Researcher: Two chains to start from. The target is a bacterial HEPN domain-containing protein: MKKQAKAWLNSARDDLGVVEEIINRDDLTHMVAFHCQQAVEKSFKAVLEEYEQAVPRVHDLITLRHQIEKYIRLEVESDLLNQLNELYIDARYPSDFGLLPGGKPPKELAQKMHHLARKICETIEQS
Researcher: The binder is a nanobody, numbered sequentially along the chain shown: QVKLEESGGGLVQAGRSLRLSCAASEHLNPNFSVGWFRQAPGKERESVAVIMPFGNFISYADSVKGRFTISRDNAKKTLYLQMNSLKPEDTAVYYCAAYRNGKGKDYSWGQGTQVTVSS

Predicted complex (target, then binder):
């Protein structure tokens, strides 16, 4: 694995490390979603770096998935990636959470995003 | 802009049930959250139940979990709130809304329907 691609994956692991410290906090589910999105984004960017492609300045996981799908086989549902995209945006703009019950994503959803992010990172590390 | 209209409110005895409906003027974009909100006298409006886009995760306020069920019928362009085991504390004006998470631009609210639960 190229040096810069490994740097992206190491940064993704740091985001997962933050998630693991806060996953049991009912009041930080939006931060779980934020860092899960960052881990996935960086893992996708690692693939682009490994295959010597330009790394775009985007956060959109669907766009990044389309750019990497010819290099790796990644079995993930588009609905889950779309949901993580939206949660990331919500986490950056706290006023938008005011319309959810409790003002934060449900813990079950945060846990699902953690499982998704960890699986994607592991898959890309092993490719 | 989509127009939303609530119905099904009324006076009901504690322990009984009501079903609220919210009719939309057009099909809702699948990227929108749709939900029910309520405002009791002297209190701020609170979120009761929301269907989130993608994956259809549903979030309920703790106070209604196990008693209230949100659902939607896309063919009829209608959102529902089934309210079972009603309590006097559920007395409020109930509103439906359709909105896009993370953007804040496209809020549509109904005018509300009164639900009154007597002991």
Researcher: Where does it sit, and what holds it there?

Modeller: It sits on a patch built from two helical stretches of the target, around Asp79 to Asp90 and Glu108 to Met113, and the loop between them, Tyr93 to Pro106. The patch mixes greasy residues such as Leu99, Leu100, Pro101 and Leu109 with acidic ones such as Asp79, Glu86 and Asp90. On the binder, Phe37, Tyr99, Tyr107 and Trp109 gather around target Leu99. Val50, Met52 and Phe57 cover Leu100, Pro101, Pro106 and Leu109 between them, while Phe54 lies over Asp79, Asn82 and Gln83. These structures and effects all come from a prediction model, not from measurement, and real binding may differ.

Researcher: Round one is phenylalanine 57 to asparagine, in CDR2. The phenylalanine lies against target Glu108, Leu109 and Lys112. What's the binding verdict?

Modeller: Much weaker predicted binding, so the starting design remains the running best. The model finds no placement it trusts for Asn57, so its new contacts can't be read. A likely reason is that a small polar side chain can't replace the greasy surface of the ring beside Leu109.

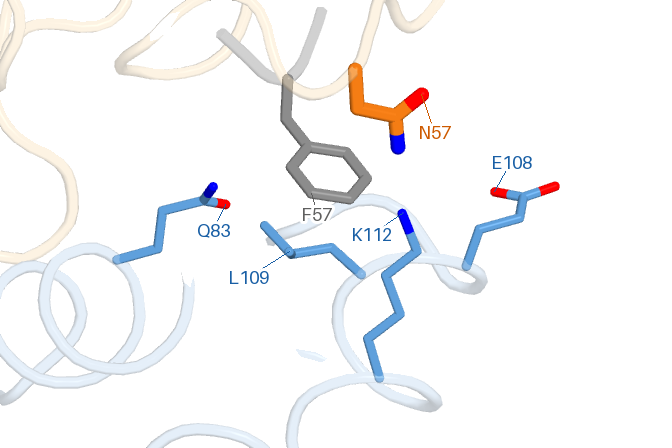
Phenylalanine 57 to asparagine, with the old side chain in gray, the new one in orange and target residues Gln83, Glu108, Leu109 and Lys112 in blue. These views use one predicted model apiece and draw its polar contacts as dashes; the discussion ignores those that don't recur across predictions.

Researcher: Next, CDR3: asparagine 101 to methionine. Asn101 hydrogen-bonds to target Asp90 and rests against it. Does the mutation help or hurt?

Modeller: Neither, by the prediction, and the running best is unchanged. Met101 gives up the Asp90 contacts and only grazes Glu86, while Phe54 loses its contact with Asn82. Those losses might suggest a penalty, but none is predicted; perhaps the polar contact with Asp90 contributes little here.

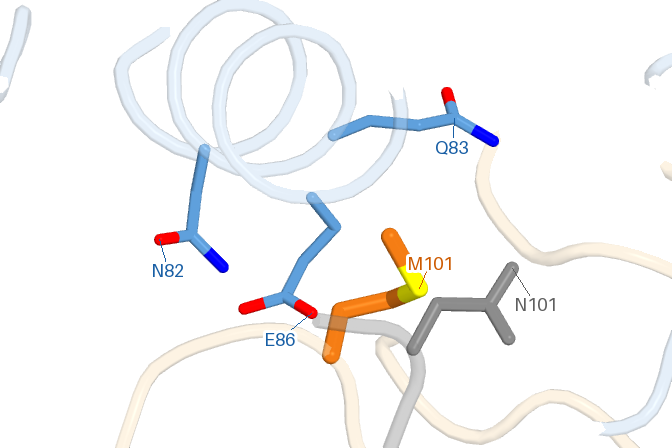
Asparagine 101 to methionine, the old binder laid onto the new pose, with target residues Asn82, Gln83 and Glu86.

Researcher: Staying in CDR3, glycine 102 to leucine. The glycine has only marginal contact with target Ile89 and Asp90. Would you expect the change to destabilise the complex?

Modeller: No, predicted stability stays about the same, and the starting design is still the running best. Leu102 reaches Asp90 and Leu100, and Ser59 gains Pro106. Against that, Val50 loses Leu100 and Phe54 loses Asn82 and Gln83. The new contacts are probably offset by those given up.

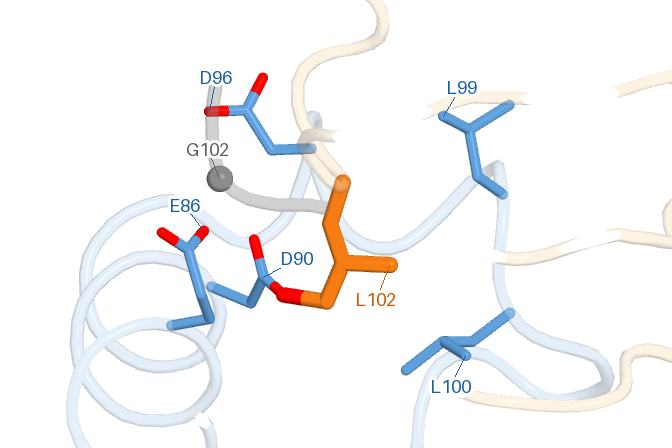
Glycine 102 to leucine, the old binder laid onto the new pose, with target residues Glu86, Asp90, Asp96, Leu99 and Leu100.

Researcher: Back to position 57, now phenylalanine to threonine. The ring still covers Glu108, Leu109 and Lys112. What's the binding verdict?

Modeller: Weaker predicted binding, though the drop is less severe than with asparagine. The running best stands. Again the model offers no trustworthy placement, so the contacts of Thr57 are unknown. Threonine is also small and carries a polar group, which fits the idea that this spot needs a large greasy side chain.

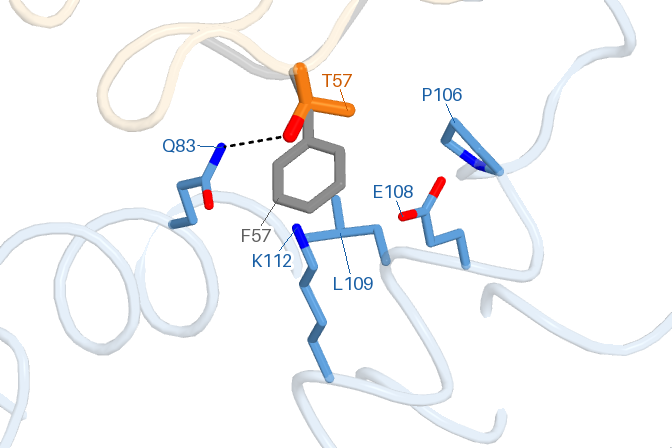
Phenylalanine 57 to threonine, with target residues Gln83, Pro106, Glu108, Leu109 and Lys112.

Researcher: Now two mutations together: proline 53 to arginine in CDR2, and asparagine 101 to methionine again. Pro53 just brushes target Gln83; Asn101 has its hydrogen bond and packing with Asp90. Does the pair help or hurt?

Modeller: It helps, by the prediction, and the double mutant becomes the running best. Arg53 forms a salt bridge with Glu86. Met101 now lies against Glu86 and Asp90, and its backbone hydrogen-bonds to Glu86. Phe57 trades Glu108 for Leu80, and Ser59 gains Pro106. Methionine alone made no real difference, so the gain seems to need the arginine, whose positive charge suits Glu86. Arginine alone is untested, so the two can't be fully separated.

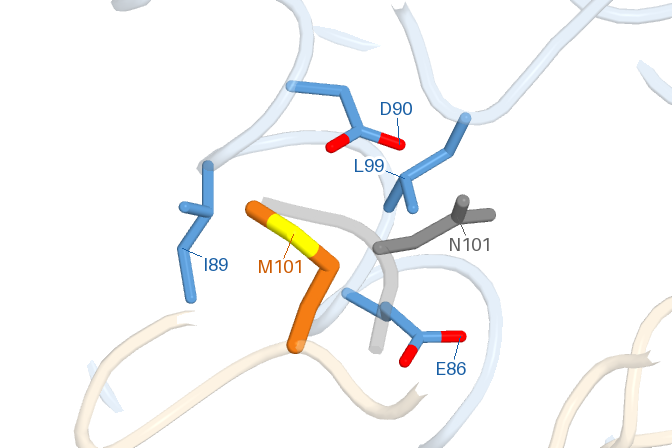
Asparagine 101 to methionine in the double mutant, with target residues Glu86, Ile89, Asp90 and Leu99.

Researcher: On that background, tyrosine 99 to asparagine, in CDR3. The tyrosine packs against target Leu99, and its side chain hydrogen-bonds to that residue's backbone. Would you expect this to destabilise the complex?

Modeller: Yes, the complex is predicted to be less stable, so the double mutant is kept. Asn99 still touches Leu99 but loses the hydrogen bond. Val50 gains Leu99, while Phe57 loses Leu80 and Met101 loses Asp90. Asparagine probably offers too little greasy surface to a leucine.

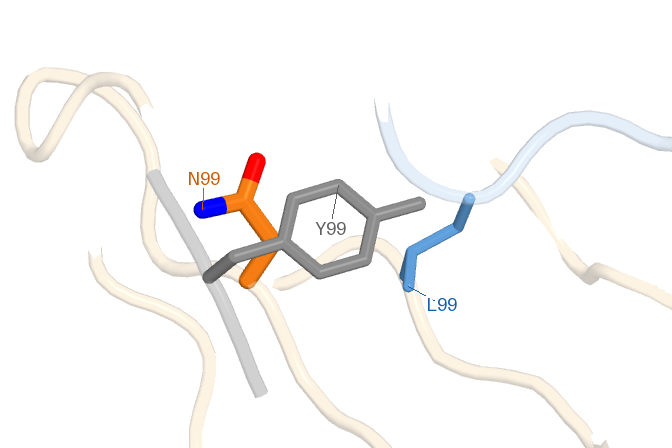
Tyrosine 99 to asparagine, with target residue Leu99.

Researcher: Glycine 102 again, this time to valine. In the running best the glycine merely skims Ile89. What's the binding verdict?

Modeller: No real change in predicted binding, and the double mutant is carried on. Val102 makes no lasting contact with the target, and Met101 loses its packing on Asp90. With the new side chain touching nothing, a neutral result is unsurprising.

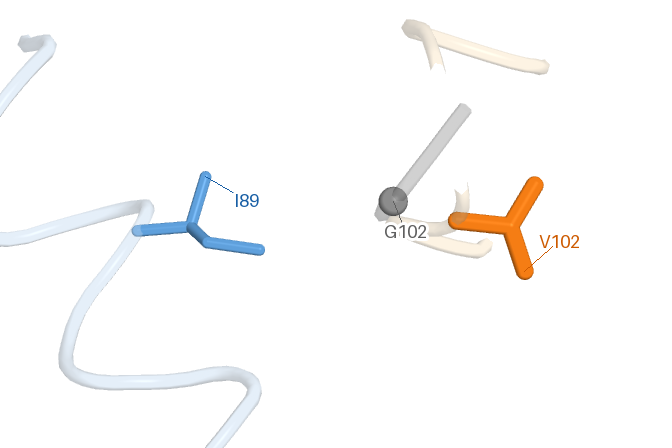
Glycine 102 to valine, with target residue Ile89.

Researcher: In CDR2, glycine 55 to leucine. The glycine has only a slight contact with target Asp79. Does it help or hurt?

Modeller: It's predicted to help, and Leu55 joins Arg53 and Met101 in the running best. The new side chain packs on Asp79 and Leu80. Phe57 returns to Glu108 but leaves Leu80, and the Lys105 side chain hydrogen-bonds to the backbone of Tyr93. The likely gain is greasy contact with Leu80, where glycine has no side chain to offer.

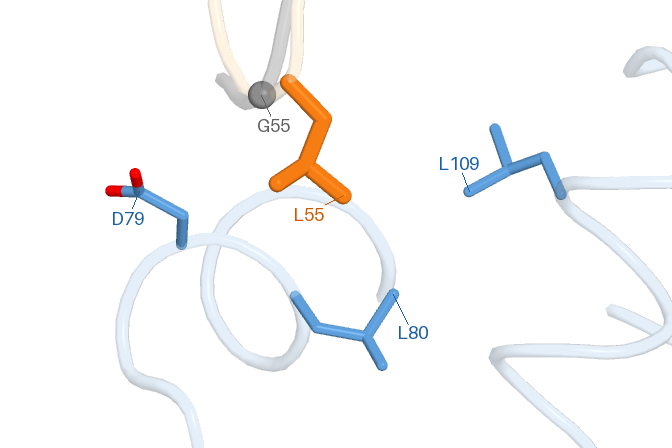
Glycine 55 to leucine, with target residues Asp79, Leu80 and Leu109.

Researcher: Lysine 105 to arginine, in CDR3. The lysine has a salt bridge with target Asp90, packs on Asp90 and Tyr93, and hydrogen-bonds to the Tyr93 backbone. Would you expect the swap to destabilise the complex?

Modeller: No, predicted stability is about the same, so lysine stays in the running best. Arg105 forms salt bridges with both Asp90 and Asp96, packs on those two plus Tyr93 and Ser95, and hydrogen-bonds to the Asp90 backbone instead of Tyr93's. That looks richer on paper, yet no benefit is predicted. Both side chains are positive, so the swap may add little that lysine lacks.

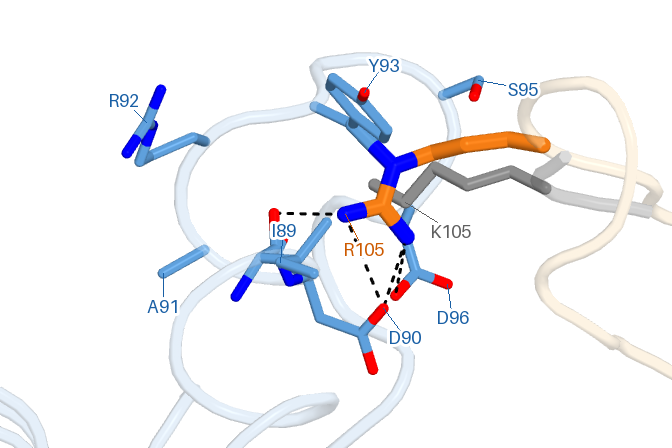
Lysine 105 to arginine, with target residues Ile89, Asp90, Ala91, Arg92, Tyr93, Ser95 and Asp96.

Researcher: Another pair: arginine 53 to tyrosine, and tyrosine 107 to threonine in CDR3. Arg53 holds the salt bridge with Glu86; Tyr107 has only faint contact with Phe97 and Leu99. What's the binding verdict?

Modeller: Weaker predicted binding, so both original residues stay. Tyr53 packs on Gln83 without the salt bridge, and Thr107 keeps a faint touch on Leu99. Met101 loses Ile89, Lys105 loses its hydrogen bond to Tyr93, and Ser47 gains Leu100. Losing the charge pairing with Glu86 may well matter, but the two mutations came together, so neither can be blamed alone.

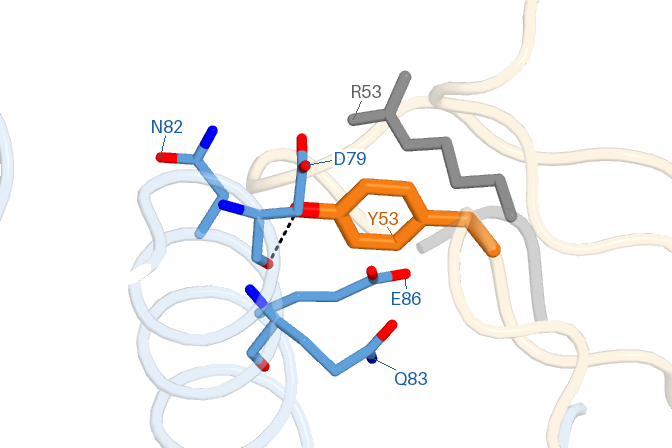
Arginine 53 to tyrosine in the double change, with target residues Asp79, Asn82, Gln83 and Glu86.

Researcher: Lysine 105 once more, now to methionine. That removes the charge facing Asp90 and the hydrogen bond to Tyr93. Does it help or hurt?

Modeller: Neither, by the prediction, and the running best keeps its lysine. Met105 has no durable contact with the target, while Leu55 gains Gln83. Since adding contacts here with arginine and removing them with methionine both leave the prediction level, the salt bridge at 105 probably counts for little.

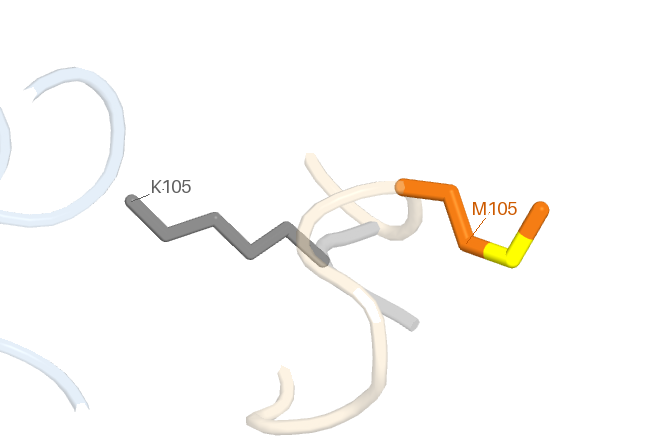
Lysine 105 to methionine, the old binder laid onto the new pose, with no target residue close enough to be drawn.

Researcher: Methionine 52 to serine, in CDR2. The methionine packs on target Gln83, Leu100, Pro106 and Leu109. Would you expect this to destabilise the complex?

Modeller: Yes, severely, according to the prediction, and Met52 stays. The model can't place the serine version with confidence, so no new contacts can be described. Serine is small and polar, and likely leaves the greasy surface of Leu100, Pro106 and Leu109 poorly covered.

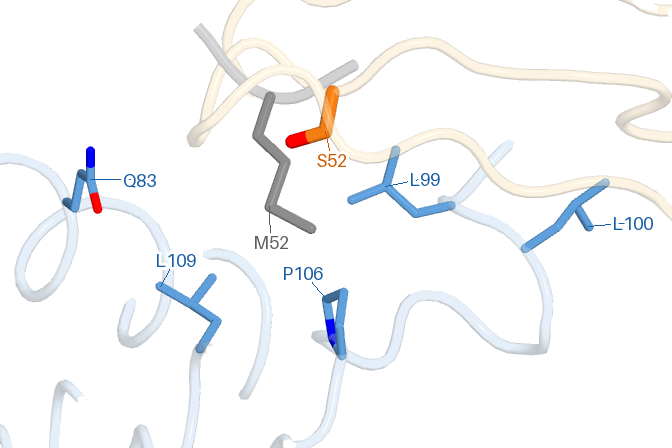
Methionine 52 to serine, with target residues Gln83, Leu99, Leu100, Pro106 and Leu109.

Researcher: Phenylalanine 54 to alanine, also CDR2. The ring spans target Asp79, Asn82, Gln83 and Glu86. What's the binding verdict?

Modeller: Weaker predicted binding; the running best keeps Phe54. Ala54 retains only Gln83. The simplest inference is lost size: a methyl group can't cover what the ring covered.

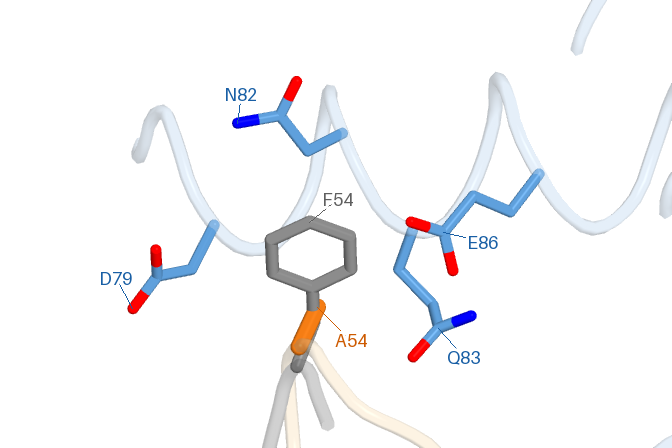
Phenylalanine 54 to alanine, with target residues Asp79, Asn82, Gln83 and Glu86.

Researcher: Leucine 55 to tyrosine. The leucine packs on Asp79 and Leu80. Does it help or hurt?

Modeller: It hurts, by the prediction, so Leu55 stays. Tyr55 hydrogen-bonds to Glu77 and packs on Glu77, Leu80 and Lys112, but leaves Asp79, and Lys105 loses its hydrogen bond to Tyr93. The contact list doesn't clearly explain the drop; perhaps the bulkier, more polar side chain suits this spot less well.

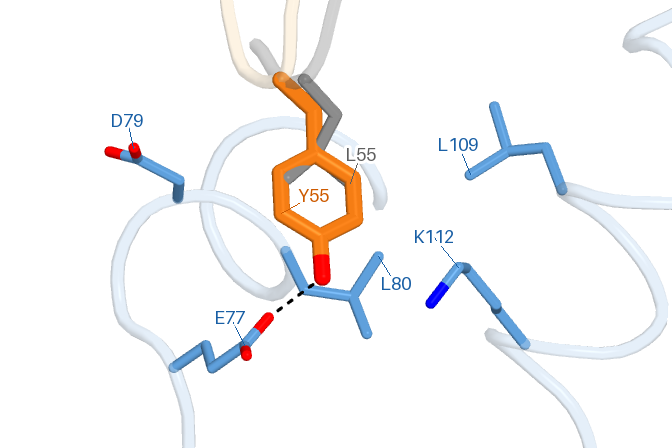
Leucine 55 to tyrosine, with target residues Glu77, Asp79, Leu80, Leu109 and Lys112.

Researcher: Glycine 102 to valine returns, now with Leu55 present. The glycine has no steady target contact. Would you expect it to destabilise the complex?

Modeller: No, this time the complex is predicted to be more stable, and Val102 enters the running best. Valine itself still touches nothing lastingly. Elsewhere, Leu55 gains Gln83 and Met101 gains Leu99. The contacts don't really explain why a previously neutral mutation now helps; any benefit is probably indirect.

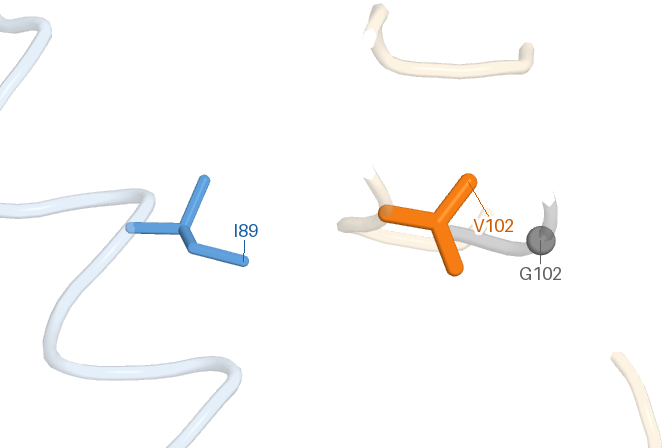
Glycine 102 to valine, the old binder laid onto the new pose, with target residue Ile89.

Researcher: Phenylalanine 54 to asparagine. As before, the ring covers Asp79, Asn82, Gln83 and Glu86. What's the binding verdict?

Modeller: Much weaker predicted binding, so Phe54 stays. Asn54 barely reaches Asp79 and Gln83. Arg53 gains packing on Glu86 and Met101 gains Leu100, but Met101 loses its backbone hydrogen bond to Glu86. Like alanine, asparagine is too small to replace the ring, and its polarity brings no evident compensation.

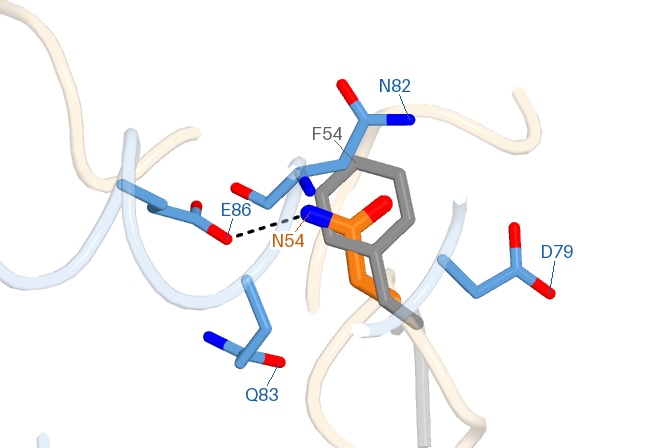
Phenylalanine 54 to asparagine, with target residues Asp79, Asn82, Gln83 and Glu86.

Researcher: Tyrosine 99 to phenylalanine. In the running best the tyrosine packs on Leu99, without the hydrogen bond it had earlier. Does it help or hurt?

Modeller: It helps, by the prediction, and Phe99 is carried forward. It still packs on Leu99. Met52 gains Pro106, Lys103 gains Tyr93, and Met101 exchanges Leu99 for Leu100. Phenylalanine keeps the aromatic ring and drops a polar hydroxyl, which probably suits a leucine neighbour.

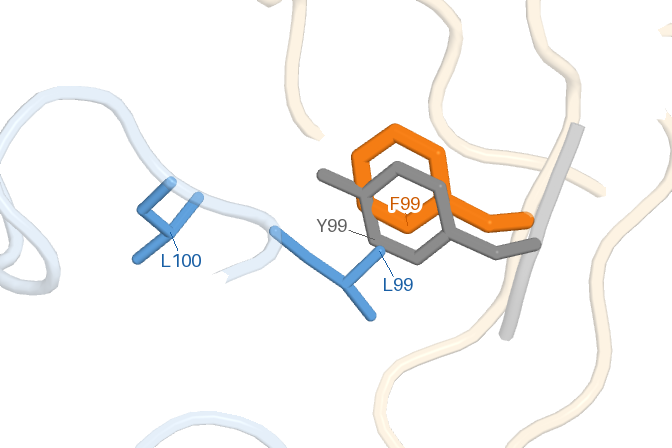
Tyrosine 99 to phenylalanine, with target residues Leu99 and Leu100.

Researcher: So which design is the overall best?

Modeller: That last one, with Arg53, Leu55, Phe99, Met101 and Val102. It's predicted to bind far better than the starting design, with a confidently modelled interface. Its sequence: QVKLEESGGGLVQAGRSLRLSCAASEHLNPNFSVGWFRQAPGKERESVAVIMRFLNFISYADSVKGRFTISRDNAKKTLYLQMNSLKPEDTAVYYCAAFRMVKGKDYSWGQGTQVTVSS

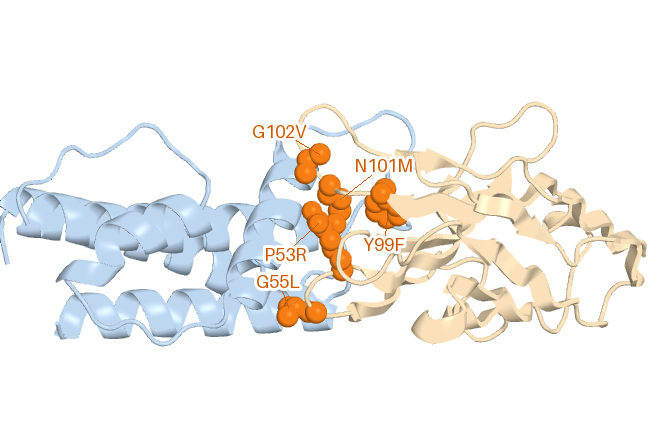
The whole final complex, target in pale blue and binder in pale orange, with the side chains that differ from the start as orange spheres.

Researcher: What does this target want from a binder, then?

Modeller: The predictions favor a greasy CDR2. Position 52 wants a side chain like methionine over Leu100, Pro106 and Leu109, and 57 wants a large aromatic by Leu109; small polar replacements at either are predicted to be costly. Position 54 needs a full ring across Asp79, Asn82, Gln83 and Glu86, since alanine and asparagine both fall short. At 55, leucine beside Leu80 is favored over both glycine and tyrosine.

In CDR3, position 99 favors an aromatic ring against Leu99, with phenylalanine ahead of tyrosine and asparagine poor. Arginine 53 facing Glu86 looks useful, but it was only ever changed alongside another residue, so its own share is uncertain. Methionine 101 is neutral alone and favorable in that pair.

Researcher: And where is there freedom?

Modeller: At 105, where lysine, arginine and methionine are predicted to be about equal, so extra salt bridges there aren't worth chasing. At 102, leucine is neutral on the starting design, and valine helps only once Leu55 is in place, for reasons the contacts don't show. The main thing to avoid is trimming the greasy CDR2 side chains or making them polar.